The binder covered a mostly helical face of an ArsR-family DNA-binding transcriptional regulator from the Terrabacteria group, where hydrophobic side chains lay among arginines and aspartates.

Target sequence: MRYACDVEALAALADPVRRELVGLLARRGELAAGELAARFPVSRPAISRHLRVLREAGLVTARAEGKRRLYALDPAPLREIDDWLEPYRDLWARRLDALDTEIARGRRARRTGDDA

Starting binder: EEEEKAEEAAAAAGGGFSVEELEKMKKNFRKIYNLLKKLKKKADEDEAEYIEELIDLIEFLLEILEVFIKQ

All structures and binding outcomes here were predicted from computer models, and none was measured. The 71-residue minibinder met the target mainly through its second and third helices and the loop before them. Each trial mutated the best binder so far, called the working design.

Trial 1 combined G14S, E21Q, L35F and Y50F, and predicted affinity decreased. Neutral Q21 gave up a salt bridge to the target's R79. On helix 2, the larger F35 moved from target R89 and A93 to W92 and R95, while the binder's L39 and K42 lost hold of target L96. Either disturbance could have contributed, since positions 14 and 50 hardly reached the target.

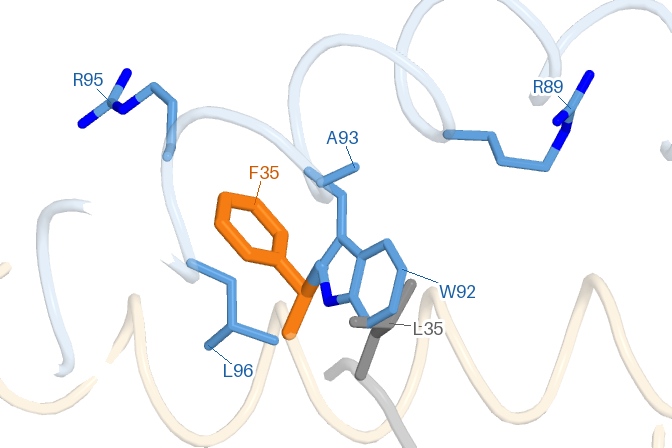
L35F near target R89, W92, A93 and R95, with the old side chain gray, the new one orange and target residues blue. Throughout, dashed lines are the polar contacts of just the one model drawn; the text goes by what most predictions agree on, which may be fewer bonds.

With N28D, I32K, L39V and K42V in trial 2, computed binding stayed about level. D28 replaced a hydrogen bond to target D82 with a like-charge pairing, and V42 dropped a salt bridge to target D100. K32 may have compensated by bridging to target D82 and E86, although it sat near positive R89. V39 kept leucine's partners. The starting design stayed in place.

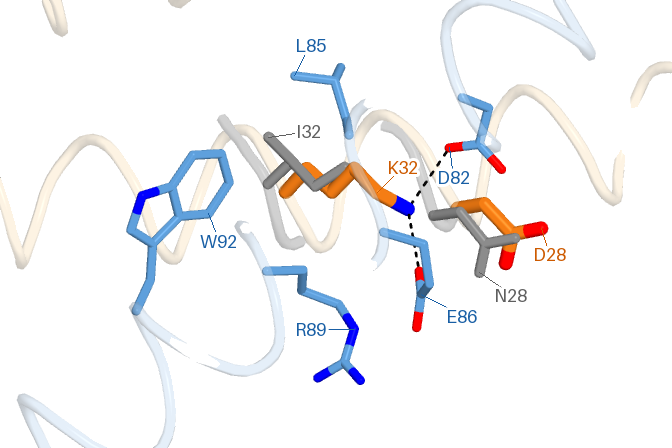
I32K and N28D beside target D82, L85, E86 and R89.

Trial 3 introduced F17G, E47Q and F60R, and predicted affinity was far lower. No reliable binding pose emerged, so only the old contacts offered clues. The loop's F17 had covered target P75, A76 and R79, E47 had paired with target R95, and F60 had rested on target L13, R19 and V22. An arginine at 60 would plausibly suit that greasy, already positive patch poorly.

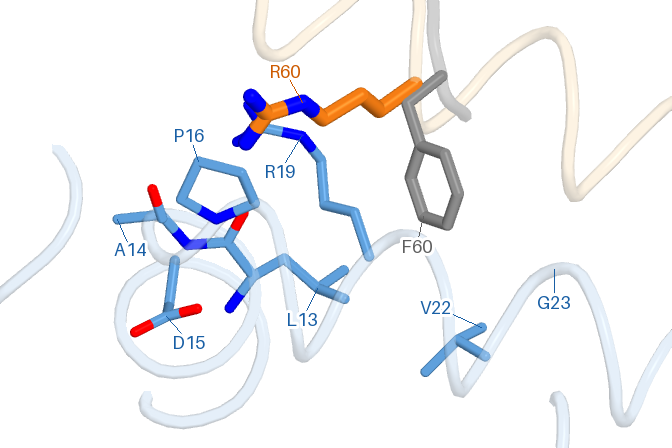
F60R laid onto the working design's pose, near target L13, R19 and V22.

L35H, K38N and V67T, in trial 4, were predicted to diminish binding sharply, and the model could not place this binder with confidence. The original residues had lain against target R89 and A93, L96, and A26, respectively. Each replacement offered less nonpolar surface, a possible cause.

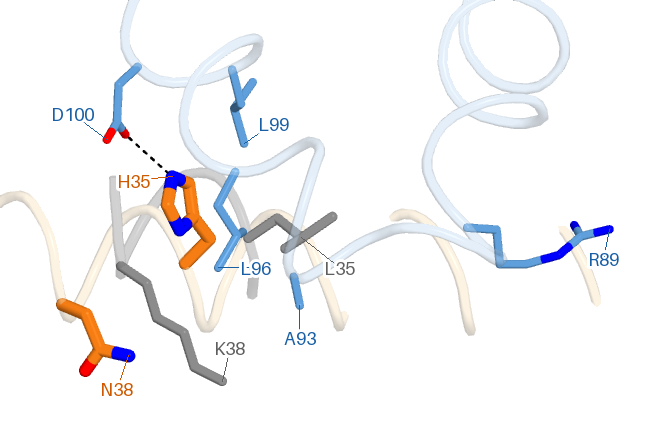
L35H and K38N with target R89, A93 and L96.

Trial 5 tested F17E, F29W and Y50F, leaving predicted affinity essentially unchanged. E17 traded contact with target P75 and A76 for a salt bridge to R79. W29 kept phenylalanine's hold on target I81, D82 and L85, reached L78 and hydrogen-bonded to D82, while the binder's L65 lost L78. Gains and losses may have cancelled, and nothing was kept.

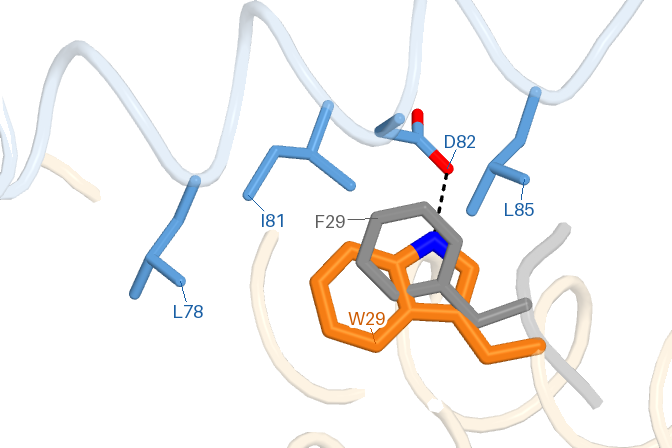
F29W among target L78, I81, D82 and L85.

In trial 6, A11Y, M25I and I32T made computed binding go up. T32 gave up target L85 but stayed against R89 and W92, and it gained a hydrogen bond to R89, a natural partner for a hydroxyl. I25 shifted from target L78 to R79 while keeping D82, and Y11 made no lasting contact. The new hydrogen bond may have helped, though it was not tested alone. All three mutations entered the working design.

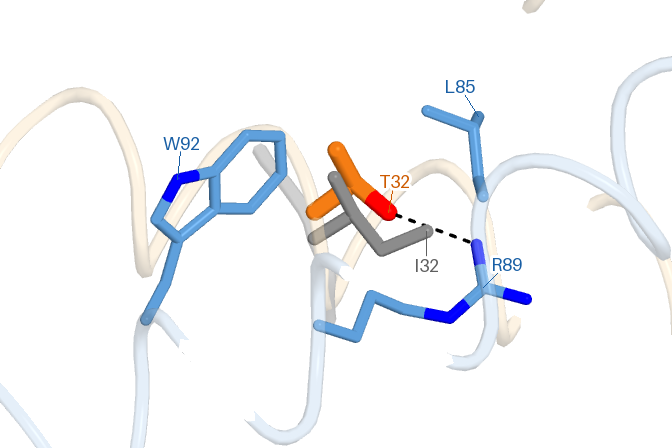
I32T alongside target L85, R89 and W92.

Predicted affinity was lower for trial 7, which made E2N, T32M and F68L. Methionine regained target L85 but could not supply threonine's hydrogen bond to R89. Near the end of helix 3, L68 held target L73 and let go of P75. Position 2 stayed outside the interface.

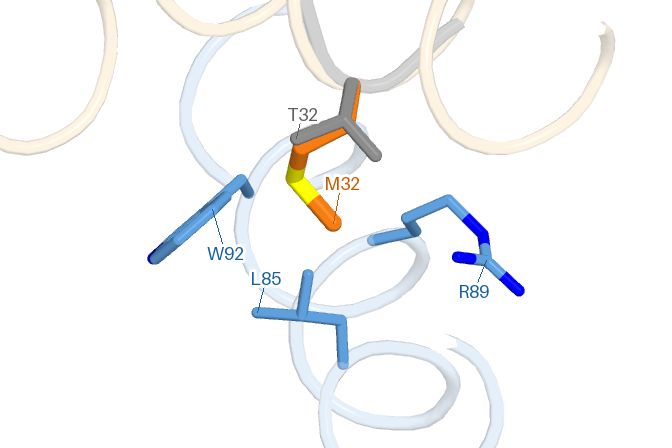
T32M next to target L85, R89 and W92.

Trial 8 brought E2L, F17W, T32V and V67S, a set computed to be unfavorable. W17 and S67 kept their predecessors' partners, and L2 had none. Valine resembles threonine without the hydroxyl, and V32 touched target L85 but lost the hydrogen bond to R89. As in trial 7, the binder's K31 also left R89, suggesting that threonine helped organize this spot.

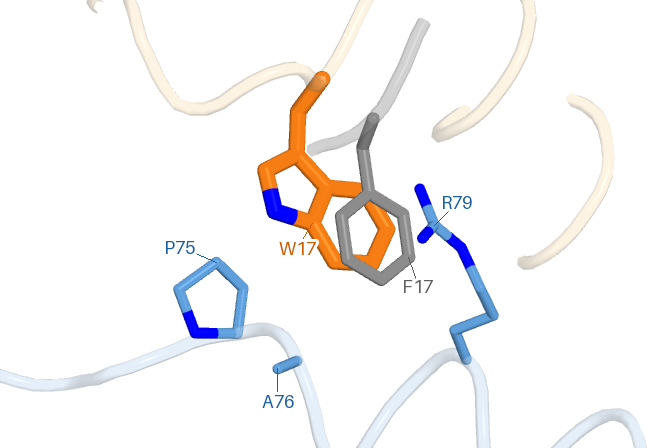
F17W against target P75, A76 and R79.

Computed binding went down steeply in trial 9, with E21D, T32M, L39M and Y50D. D21 retained the salt bridge to target R79, but M32 again lacked the hydrogen bond to R89, and M39 lost target R95 while keeping W92 and L96. D50 only grazed the target. These modest shifts did not explain so large a drop.

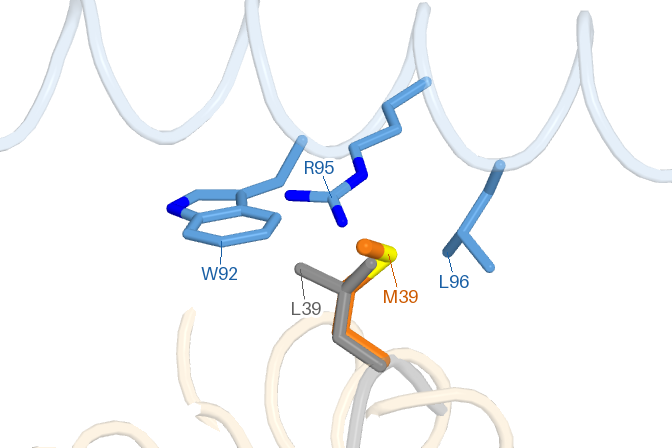
L39M with target W92, R95 and L96.

Trial 10 carried A6D, E21D and F29D, and predicted affinity decreased greatly. F29 had covered the target's I81, D82 and L85. Aspartate abandoned that packing and put a negative charge near D82, probably a heavy cost despite a new salt bridge to target R89. The shorter D21 only brushed target R79 this time, and D6 remained off the interface.

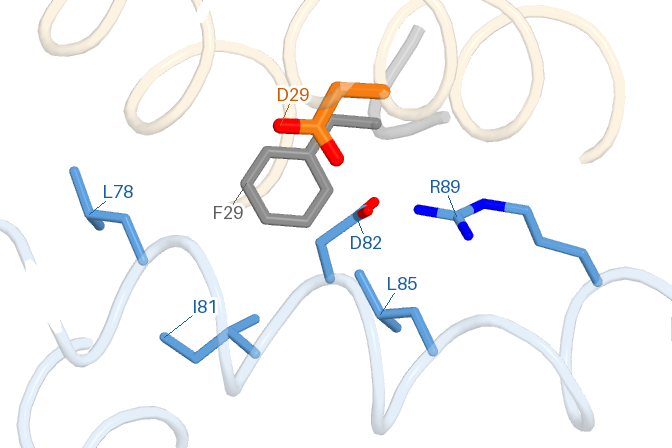
F29D near target I81, D82, L85 and R89.

E7M, L35V, L39F and L54H together gave far lower predicted affinity in trial 11. On helix 3, L54 had leaned on the target's W92, whereas the more polar H54 found no stable partner. V35 slid from target R89 and A93 to W92 and L96, F39 kept leucine's contacts, and M7 had none. Poorer packing around the tryptophan was a plausible cause.

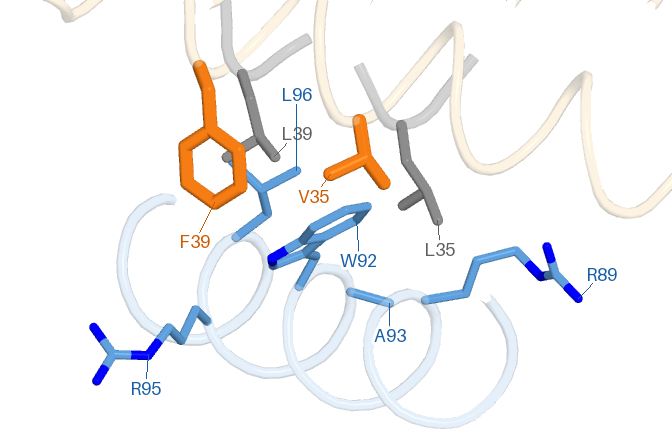
L39F and L35V around target R89, W92, A93 and L96.

Trial 12, with A6Y, F17Y and L61I, was computed to be roughly neutral. Y17 exchanged contact with target R79 for a hydrogen bond to the backbone of A76. I61 added target L78 to its contact with I81, and Y6 stayed clear of the target. These conservative interface swaps seemed tolerated, but were not carried forward.

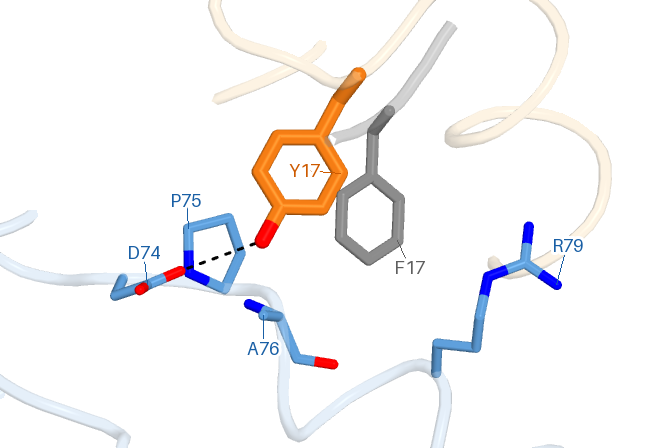
F17Y beside target P75, A76 and R79.

For N28S, L36F, I64H and F68Y in trial 13, computed binding fell a long way, with no trustworthy pose to inspect. N28 had hydrogen-bonded to target D82, L36 had touched W92, I64 had met V22, and F68 had covered L73 and P75. Polar groups at 64 and 68 may have suited those hydrophobic partners badly.

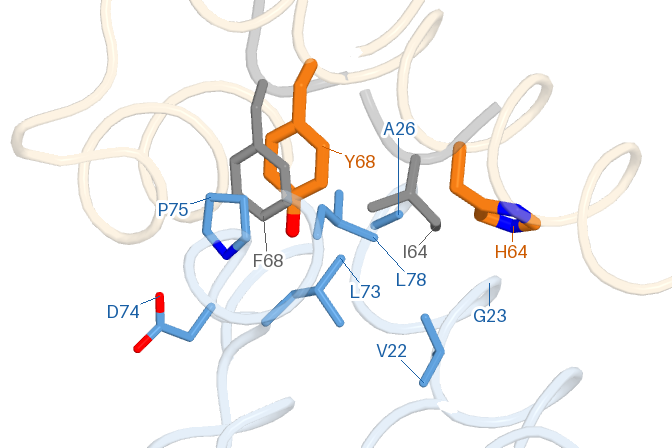
I64H and F68Y near target V22, L73 and P75.

Trial 14 made K31R, K42Y and L54F, which were predicted to boost binding. At the far end of helix 2, Y42 kept target L96 and L99, reached I103, and replaced the salt bridge to D100 with a hydrogen bond. A ring tipped with a hydroxyl can serve both kinds of neighbor. F54 gained target L10 and L85, while R31 lay against target R89 despite their like charges. Broader hydrophobic coverage probably helped, and this became the working design.

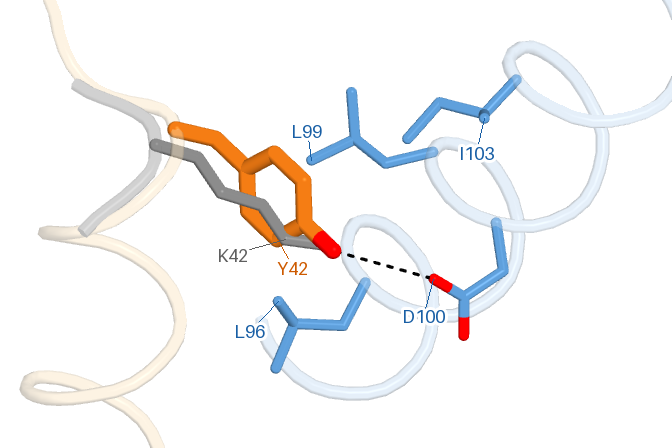
K42Y among target L96, L99, D100 and I103.

Predicted affinity increased in trial 15, which combined K38R, L57I, I64L and F68L. R38 stayed on target L96 and added a salt bridge to D100, a charge pairing the binder had given up with K42. I57 moved from target L10 to A14 while keeping L13, and L64 added target L78 to V22. L68 lost target P75, just as in trial 7, so it may merely have been tolerated. All four were carried forward.

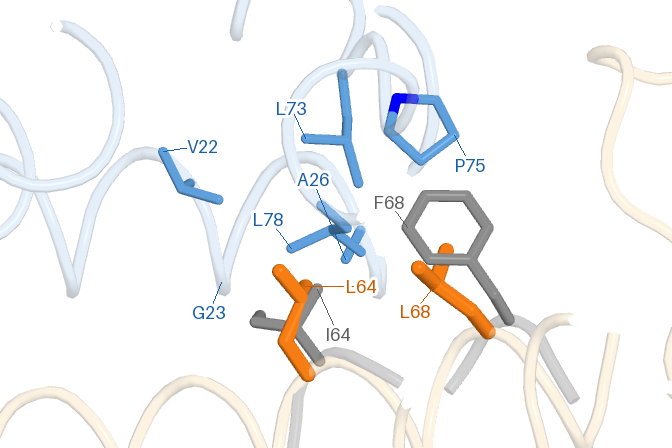
I64L and F68L with target V22, L73, P75 and L78.

Trial 16 tried T32Y, L35V and L39T, and computed binding went down. Y32 touched target L85 but lost R89, hydrogen bond included. The smaller V35 kept only target W92, and T39 kept only L96, while the binder's F54 also came away from W92. Thinner coverage of this target helix likely contributed.

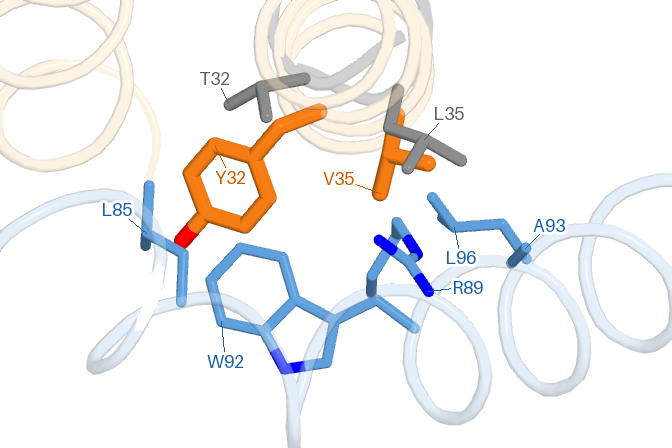
T32Y and L35V near target L85, R89, W92 and A93.

The best design overall was therefore the one from trial 15, carrying A11Y, M25I, K31R, I32T, K38R, K42Y, L54F, L57I, I64L and F68L. Its predicted affinity was far higher than the starting binder's, and its interface was modeled with confidence.

Final binder: EEEEKAEEAAYAAGGGFSVEELEKIKKNFRRTYNLLKRLKKYADEDEAEYIEEFIDIIEFLLELLEVLIKQ

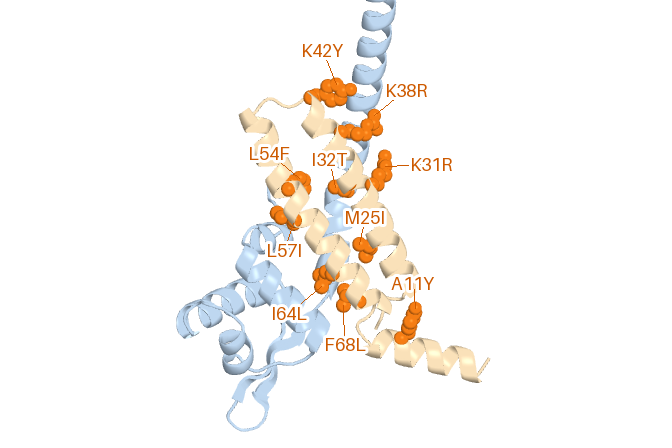
The whole final complex, with the target pale blue, the binder pale orange and side chains that differ from the start as orange spheres.

Since mutations always came in groups, single-position preferences remained inferences. The predictions favored a broad hydrophobic core: an aromatic residue at binder position 29 for target I81 and L85, leucines at 35, 36 and 39 around target W92, and phenylalanines at 54 and 60 for target L10, L13 and V22. Aliphatic residues at 57, 61, 64, 65, 67 and 68 completed the helix 3 face.

Around that core, the predictions favored matched polar partners: binder E21 for target R79, N28 for D82, T32 for R89, and R38 and Y42 for D100, with the tyrosine also covering L99 and I103. Position 17 accepted tyrosine or glutamate in neutral trials. The changes to avoid, judging by the variants with lower predicted affinity, were charged or polar residues at 29, 35, 54, 60 and 64, and replacements for T32 that gave up its hydrogen bond to the target's R89.